# Fitting a minibinder to a flavodoxin-like domain

The site posed a problem of mixed chemistry: a binder had to cover hydrophobic side chains and meet an exposed strand edge while accommodating the acidic and basic residues around them. The target was a flavodoxin-like domain-containing protein from Euryarchaeota, and the binder had 68 residues. Every structure and binding effect described here was computed, not measured.

Target sequence: MKALVIYYSRDGHTRRVAEAISDKLACDKEEIVDTQRRSGPIGFLRSGFQVKRKSMTTLKAIESDLPVYDLVIIGTPVWAGTVSVPVRTFLHEHKELLKEVAFFSTHGGDSTQNEFIEMEAICGKEPVAIMSVTSKEAEGEEYLNSVQQFARGLKSRT

Starting binder: QVRVSFHQRRLYRRLARRLVRRRYGPVDSLRVFLQFVLPEGRDVLSFLVFLKQGGEERRFDIVFDVPQ

In silico complex, binder last:
């Protein structure tokens, strides 16, 4: 099985989780690069507005050749209770190139996990597994146990 | 190595859906996601369930101990 971890991260928490998954699976990884500015108060307001309106953004071209991967593992921070705008855009633009998918998210601790419902709806594919991690867990080592369990479940598909 | 096959995971996902429908009756929507597999001695499958019924939303886990 050839796998790719592809993710968007604004504050590094999703990146830490993505890196751990990639290490455990010994697989490729790629960061989604959003060309819109999202730092600071104006960027924060733009992100919240775009999530509520289900808007898209402009991404840097994806470098990985998506069709070669049997499994694409997609990571997002939770914005306004759902998937981030960059990951929404990635899924919408590339869904036809994806075979099997898995999802993970990072959030502030009170997520309803509705991001996975929306991600499934956008790409039209049932994920083979999901994982949700709090930002606090990602700052410590607790998430490594969850990553291990998630990765073991994904490896058995190879 | 996780010993639960892809077929068994799909089987237990269908079982989770049937158990929800038996307990709650008809639902407006039902989503069931595999969270993890724990292979300590006997595989454990954990599913996150989302359901909507009559304007009410519920979220809970269903866990199966899968015999080898």
């Amino acid at each position: 099985m050839k796998a790719l971890v592809i993710y968007y991260s604004r504050d590094g928490h999703t990146r830490r989780v993505a890196e751990a998954i990639s290490d455990k699976l010994a697989c490729d990884k790629e960061e989604i690069v959003d060309t819109q500015r999202r730092s600071g108060p104006i960027g924060f307001l733009r992100s919240g507005f775009q999530v509520k309106r289900k808007s898209m953004t402009t991404l840097k071209a994806i470098e990985s050749d998506l069709p070669v991967y049997d499994l694409v593992i997609i990571g997002t921070p939770v914005w306004a209770g759902t998937v981030s705008v960059p990951v929404r855009t990635f899924l919408h633009e590339h869904k036809e190139l994806l075979k099997e998918v898995a999802f993970f998210s990072t959030h502030g601790g009170d997520s309803t996990q509705n991001e996975f419902i929306e991600m499934e709806a956008i790409c039209g594919k049932e994920p083979v597994a999901i994982m949700s991690v709090t930002s606090k867990e990602a700052e410590g080592e607790e998430y490594l146990n969850s990553v291990q369990q998630f990765a073991r479940g994904l490896k058995s598909r190879t | 190595q996780v010993r639960v096959s892809f077929h068994q995971r799909r089987l237990y996902r269908r079982l989770a859906r049937r158990l929800v429908r038996r307990r709650y009756g008809p639902v407006d929507s039902l989503r069931v996601f595999l969270q993890f597999v724990l292979p300590e001695g006997r595989d454990v499958l954990s599913f996150l369930v989302f359901l909507k019924q009559g304007g009410e939303e519920r979220r809970f886990d269903i866990v199966f101990d899968v015999p080898q």

Each round mutated the baseline, meaning the best design up to that point. All mutations were in the binder.

## Round 1: R13V+V32I

Binder Arg13, in helix 1, formed a salt bridge with target Glu126, which binder Val32 in strand 1 only grazed. Computationally, the variant bound less favorably than the baseline, which was kept. No reliable bound structure emerged. Valine could not pair with the carboxylate, a plausible cost, though V32I may have contributed.

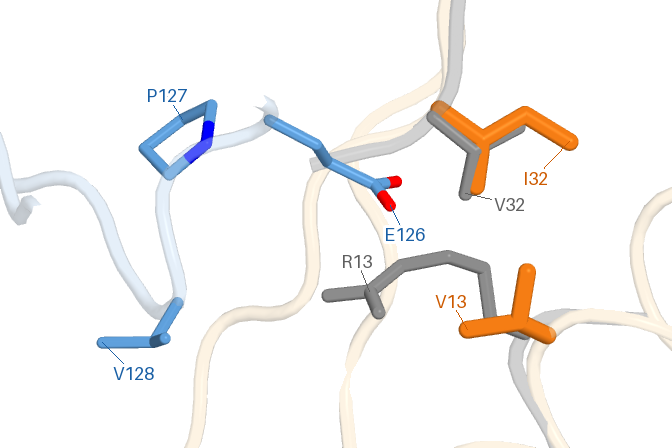
R13V+V32I superposed near target Glu126, Pro127 and Val128, with old side chains gray, new ones orange and target residues blue. Here and below, any dashes link polar atoms that lie close in one sampled model; the discussion ignores those that don't recur across predictions.

## Round 2: F33V+F50R

Binder Phe33, in strand 1, lay against target Phe116, Ile117, Pro127 and Ile130, while binder Phe50 in strand 2 covered target Gln113 and Ile117. The prediction had this variant binding worse, so the baseline stood. Its placement was uncertain. Shrinking one side chain and charging the other probably left the hydrophobic patch poorly covered.

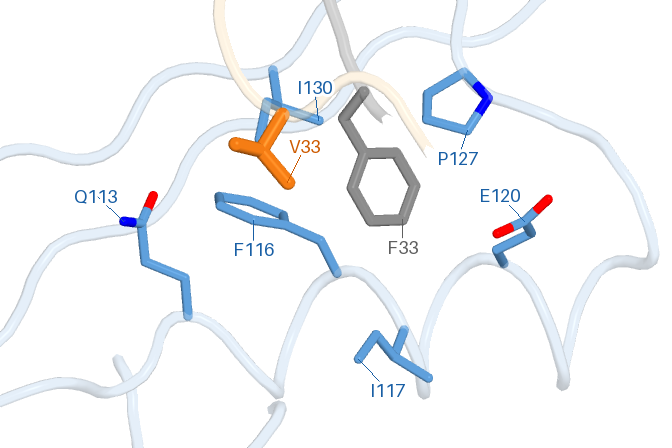
F33V superposed near target Phe116, Ile117, Pro127 and Ile130.

## Round 3: L38I+L48V

The binder's loop residue Leu38 rested on target Gln149, and its strand 2 residue Leu48 on target Gln113. The short version was likely worse binding, and neither mutation was kept. The model settled on no dependable arrangement. The shorter Val48 may have reached less well, but the cause remained unresolved.

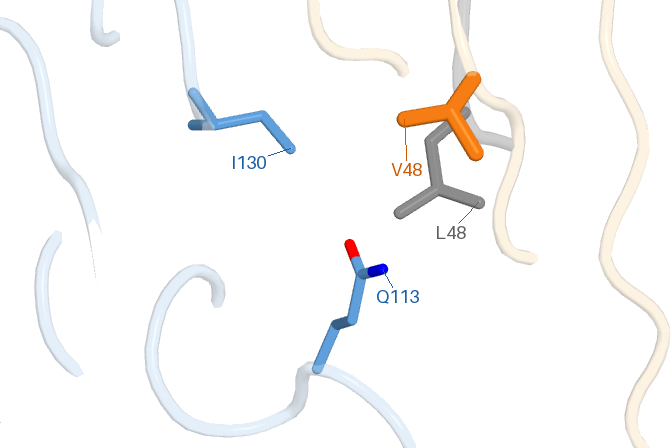
L48V beside target Gln113 and Ile130.

## Round 4: V4A+V37G

Both mutations fell in binder loops, where Val4 had no lasting contact and Val37 brushed target Gln149. Here the call was that predicted binding went up, and the variant became the baseline.

The backbone of binder Gly37 hydrogen-bonded to target Ser146, while binder Ala4 stayed unengaged. Binder Phe36 now nestled against target Ala129 and Phe150 and made a backbone hydrogen bond with target Ile130. Binder Arg13 and Pro39 lost their packing on target Glu126 and Arg152, respectively. Glycine's flexibility perhaps let the loop settle along the strand edge, though V37G was not tested alone.

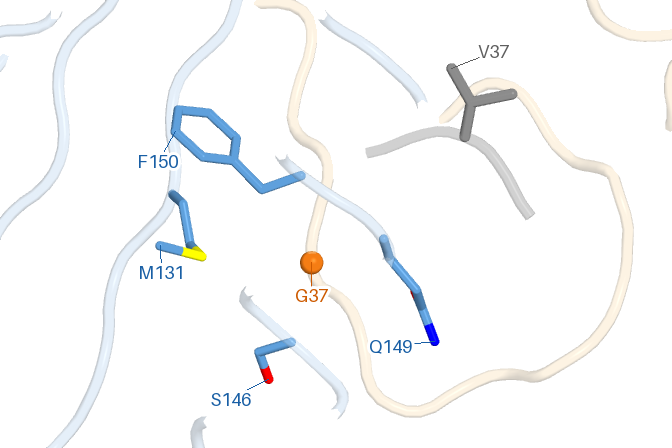
V37G superposed near target Met131, Ser146, Gln149 and Phe150.

## Round 5: F36W+L38R+R59F

Binder Phe36 sat against target Ala129, Phe150 and Gly153 and paired with the backbone of target Ile130. Binder Leu38 hydrogen-bonded through its backbone to target Gln149, and binder Arg59 in strand 3 bonded to the backbone of target Ser111 and Thr112. By the model, this variant might well bind far less tightly, and it was dropped. No trustworthy complex was obtained. Tryptophan may have crowded the space at 36, although either other mutation could have shared the blame.

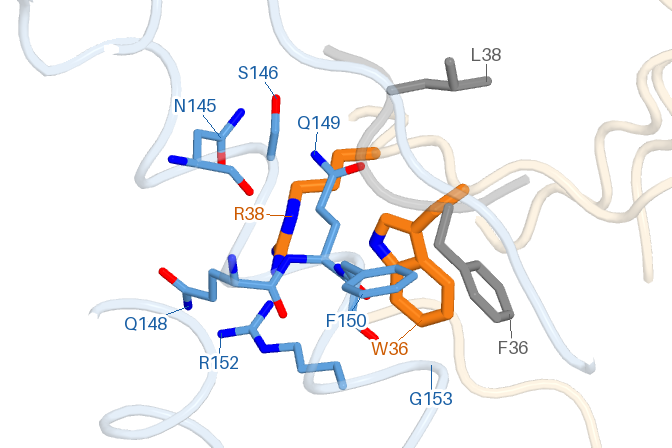
F36W+L38R superposed near target Gln149, Phe150, Arg152 and Gly153.

## Round 6: F6R+F33Y

Binder Phe6, in helix 1, had no persistent contact in this baseline. Binder Phe33 covered the hydrophobic patch and touched target Glu120. I called the pair a predicted winner, and it became the baseline.

Binder Tyr33 kept the hydrophobic contacts and added a hydrogen bond to target Glu120. Binder Arg6 formed a salt bridge with target Glu100 and leaned on target Arg157 despite their like charges. Both mutations apparently supplied partners for acidic groups, so either could have driven the gain.

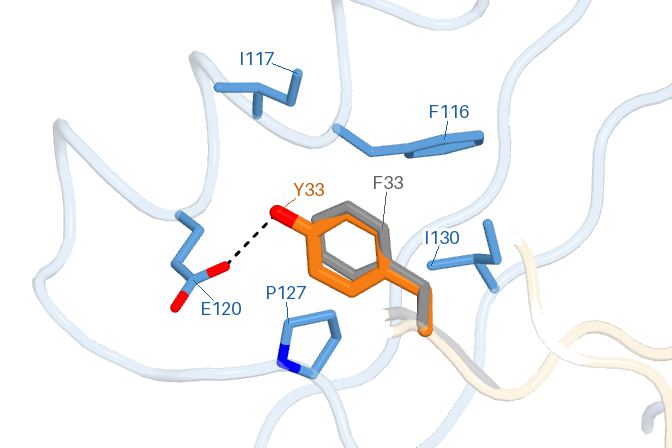
F33Y among target Phe116, Ile117, Glu120, Pro127 and Ile130.

## Round 7: Q35R+F50H+R59T

In the binder, loop residue Gln35 touched target Ile130, Phe50 covered target Gln113 and Ile117, and Arg59 bonded to the backbone of target Thr112. Computationally, the variant bound comparably to the baseline and was not adopted.

Binder Arg35 held the old contact and added a hydrogen bond to target Ser132. However, binder His50 retained only target Ile117, binder Thr59 hardly reached target Thr112, and binder Arg6 lost its salt bridge. Gains and losses may have cancelled.

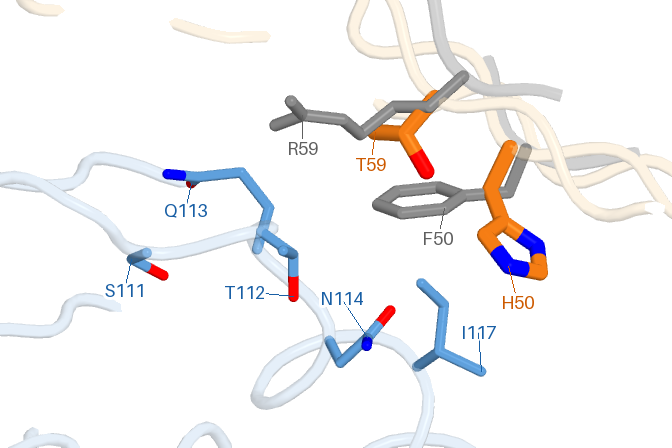
F50H+R59T near target Thr112, Gln113 and Ile117.

## Round 8: Y33W+F50W

Binder Tyr33 and Phe50 both lay on target Ile117, with the tyrosine also bonded to target Glu120. According to the prediction, the variant bound far worse, leaving the baseline unchanged. It could not be placed with confidence. Two bulky indoles probably overfilled the shared surface, and the tyrosine hydroxyl was gone too.

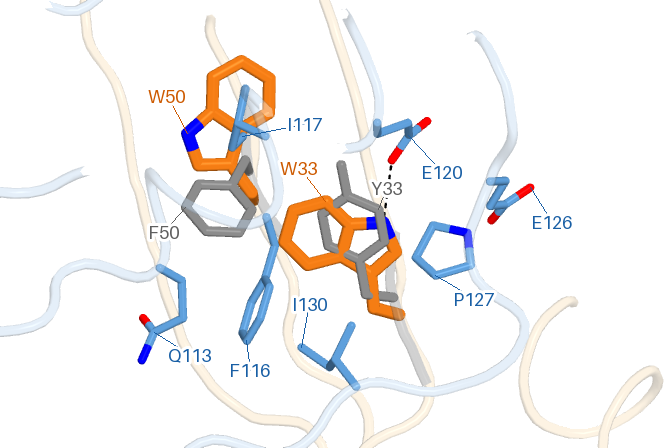
Y33W+F50W near target Gln113, Phe116, Ile117 and Glu120.

## Round 9: R3F+F36Y

Binder Arg3, in the N-terminal loop, had no regular partner, while binder Phe36 still lay against target Ala129, Phe150 and Gly153. In short, binding was likely better, and both mutations were carried forward.

Binder Tyr36 preserved those contacts and its backbone pairing, and also reached target Gln149, to which binder Gly37 gained a backbone hydrogen bond. Binder Phe3 skimmed target Arg152 and Ser156. A snugger loop or less positive charge near that arginine could have explained the gain.

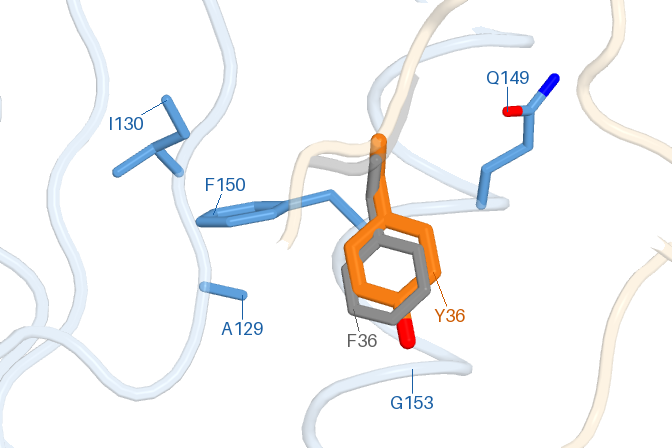
F36Y among target Ala129, Ile130, Gln149, Phe150 and Gly153.

## Round 10: R9Q+L38V+E40S

Binder Arg9, in helix 1, hydrogen-bonded to target Ser156 and the backbone of target Gly153. In the binder's loop, Leu38 grazed target Gln149 and Glu40 was unengaged. The computed call was that binding rose sharply, making this the new baseline.

Binder Gln9 kept the bond to target Gly153 and traded target Ser156 for hydrogen bonding and packing with target Arg157. Binder Val38 and Ser40 added no contacts. A neutral amide plausibly suited this basic neighborhood better than arginine, although no variant isolated R9Q.

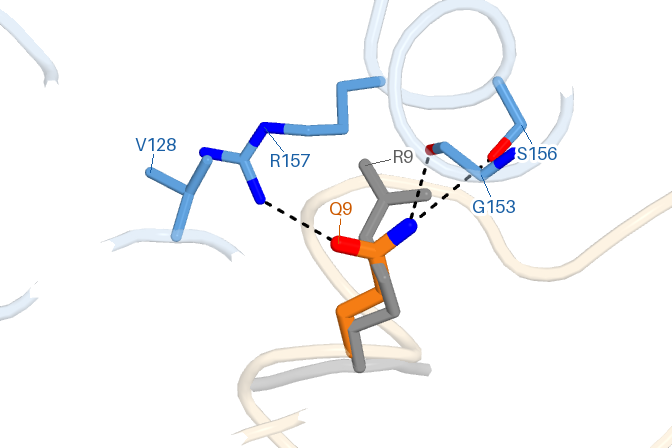
R9Q near target Val128, Gly153, Ser156 and Arg157.

## Round 11: H7E+R42P

Neither binder His7 in helix 1 nor the binder's loop residue Arg42 touched the target consistently. The modelled variant looked likely to bind less tightly and was set aside.

Binder Glu7 brushed target Thr158, binder Ser5 came to rest on it, and binder Pro42 made no contact. Meanwhile, target Arg157 lost its packing with binder Arg6 and Gln9 and its hydrogen bond to the latter. Disturbing that cluster was the likeliest cost.

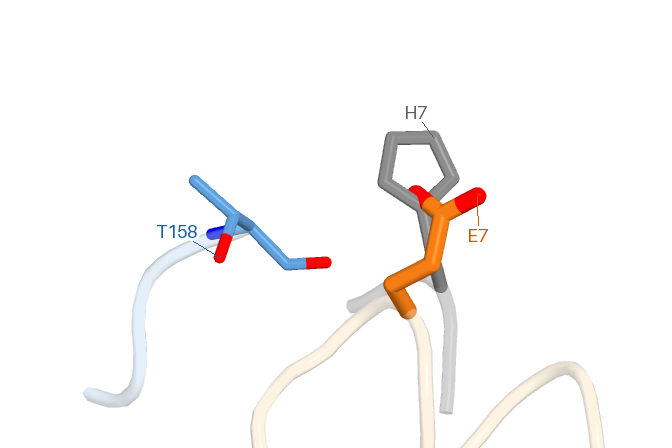
H7E beside target Thr158.

## Round 12: V2P+R42P

The binder's loop residues Val2 and Arg42 both lacked stable contacts. I judged the pair neutral for predicted binding, and the baseline stayed.

Neither proline engaged the target. Binder Gln1 gained a backbone hydrogen bond to target Arg152, while binder Gly37 lost its bond to target Gln149. The tolerance of R42P here pointed toward H7E as the liability in round 11.

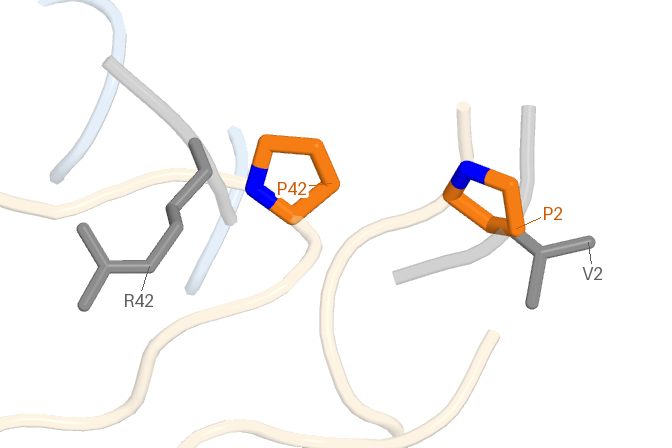
V2P+R42P, with no target residue close enough to be drawn.

## Round 13: R31K+Y36F+P39S

Binder Arg31, in strand 1, formed a salt bridge with target Glu120. Binder Tyr36 lay between target Ala129 and the helix bearing target Phe150, and binder Pro39 was free of contacts. Computationally, the variant bound about as well as the baseline, which was retained.

Binder Lys31 preserved the salt bridge, and binder Phe36 matched the tyrosine's contacts. Binder Ser39 and Gly37 gained hydrogen bonds to target Gln149 and Ser146, respectively, while binder Arg13 lost its packing on target Glu126. The charge at 31 and the ring at 36 seemed to matter more than the exact residues.

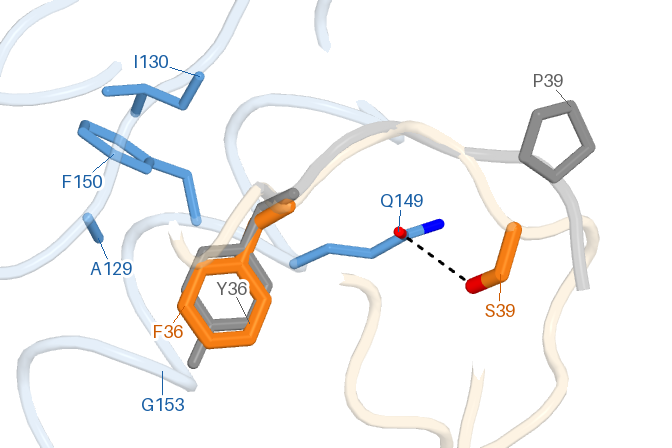
Y36F+P39S near target Ala129, Ile130, Gln149 and Phe150.

## Round 14: Y36F+V38Y

Binder Tyr36 anchored the loop beside target Phe150, and binder Val38 lightly touched target Gln149. The prediction was for worse binding, so the variant was discarded.

Binder Phe36 again kept the ring's contacts, while binder Tyr38 merely skimmed target Asn145 and Gln149. Binder Arg6 gained a backbone bond with target Ser156, but binder Gln9 stopped packing against target Arg157. Round 13 made V38Y the likelier cause, though the contacts did not clearly show why.

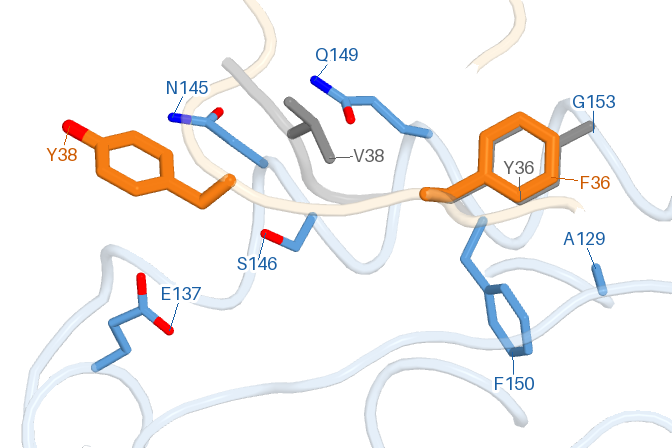
Y36F+V38Y near target Ala129, Asn145, Gln149 and Phe150.

## Round 15: R10E+L11R

Binder Arg10 and Leu11, both in helix 1, had no sustained contact with the target. The short version was likely no change in binding, and neither was replaced in the baseline. Binder Glu10 formed a salt bridge with target Arg157, while binder Arg11 found no partner. The ion pair may have barely repaid the cost of shedding water.

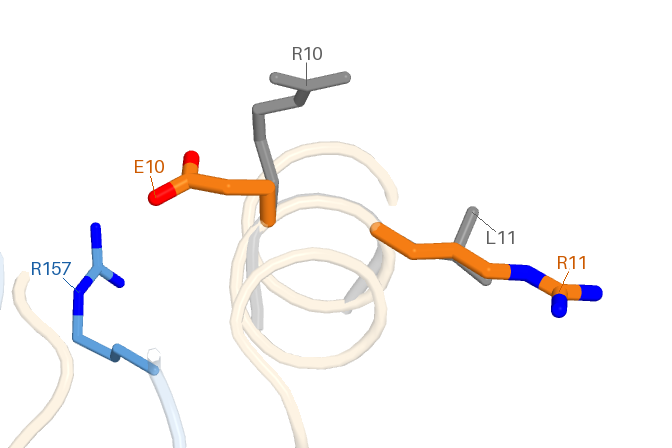
R10E+L11R near target Arg157.

## Round 16: L34H+F50T

Binder Leu34, in strand 1, paired through its backbone with target Ile130, and binder Phe50 covered target Gln113 and Ile117. Predicted binding went steeply down, and the baseline held.

Binder His34 kept the pairing, but binder Thr50 touched only target Ile117. Binder Arg13, Arg17 and Gly37 lost their polar links to target Val128, Glu126 and Gln149, respectively. Such scattered losses suggested that replacing these hydrophobic residues had shifted the binder's fold or seating.

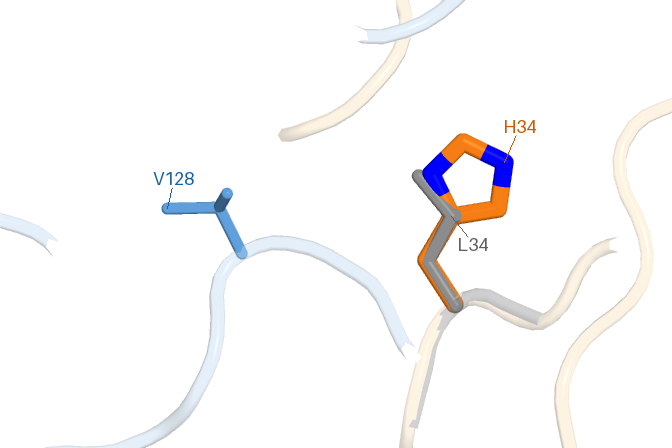
L34H near target Val128.

## Round 17: P26E+R42P

Binder Pro26 and Arg42 sat in loops without lasting target contacts. The model suggested that the variant might well bind as tightly as the baseline, and it was not taken forward. Both new residues stayed unengaged, and binder Ser40 replaced Gly37 as a hydrogen-bond partner of target Gln149, apparently an even exchange.

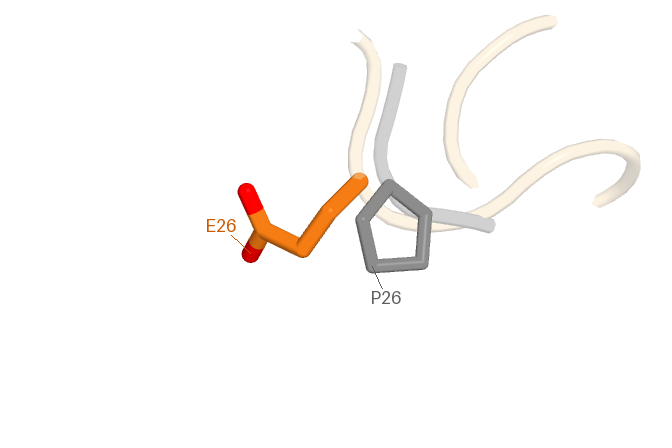
P26E, with no target residue near enough to appear.

## Round 18: V2Q+Q9Y+V32H

Binder Gln9 bonded to target Gly153 and Arg157, binder Val32 grazed target Glu126, and binder Val2 had no partner. I called this set a heavy loser for predicted binding, and it was rejected.

Binder Tyr9 gave up those bonds and, like binder His32, only brushed target Glu126. Binder Gln2 remained free. Binder Leu48 gained contact with target Ile130, but binder Arg13 and Arg17 lost their hold on target Glu126 and Val128. The rigid ring at 9 perhaps displaced helix 1, though V32H could also have done so.

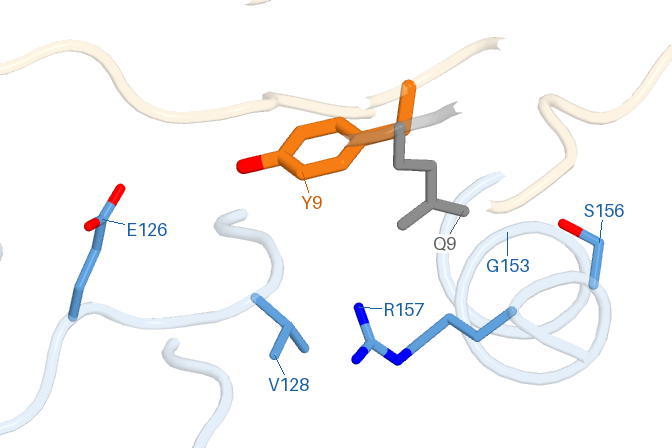
Q9Y near target Glu126, Val128, Gly153, Ser156 and Arg157.

## The best design

The round 10 variant was best overall, carrying R3F+V4A+F6R+R9Q+F33Y+F36Y+V37G+L38V+E40S. It was predicted to bind far better than the start, with a confidently modelled interface.

Final binder: QVFASRHQQRLYRRLARRLVRRRYGPVDSLRVYLQYGVPSGRDVLSFLVFLKQGGEERRFDIVFDVPQ

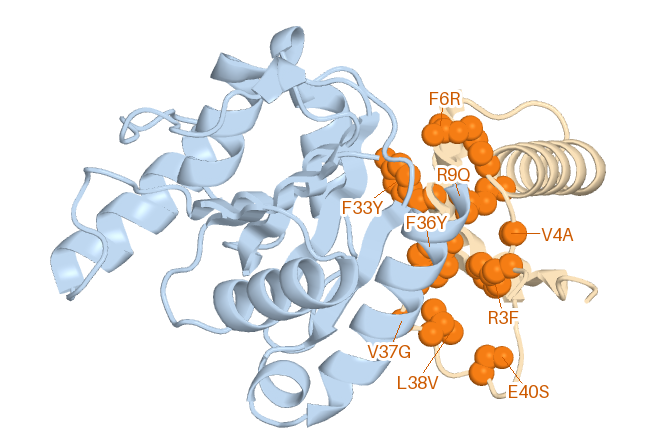
The final complex, with the target pale blue, the binder pale orange and side chains that differ from the start as orange spheres.

## What the target wanted

The predictions favored single aromatic rings at the center of the interface: tyrosine at binder position 33, covering the hydrophobic patch and bonding to target Glu120; tyrosine or phenylalanine at 36, against target Ala129 and Phe150; and phenylalanine at 50, on target Ile117, with histidine tolerated in one combination. Binder residues 34 and 36 paired through their backbones with target Ile130, and glycine suited the loop at 37.

Around this center, they favored matching the local charge. Binder Arg6, Arg17 and Arg31 (or lysine at 31) met target Glu100, Glu126 and Glu120, respectively. Binder Arg13 touched target Glu126 and bonded to the backbone of target Val128, while binder Asp43 paired with target Arg152. Beside target Arg157, the preferred design had neutral glutamine at 9.

The predictions disfavored variants with tryptophan at 33, 36 or 50, valine at 13 or 33, tyrosine at 9 or 38, glutamate at 7, or histidine at 34 together with threonine at 50. Because mutations always came in groups, these warnings applied most firmly to the combinations tested.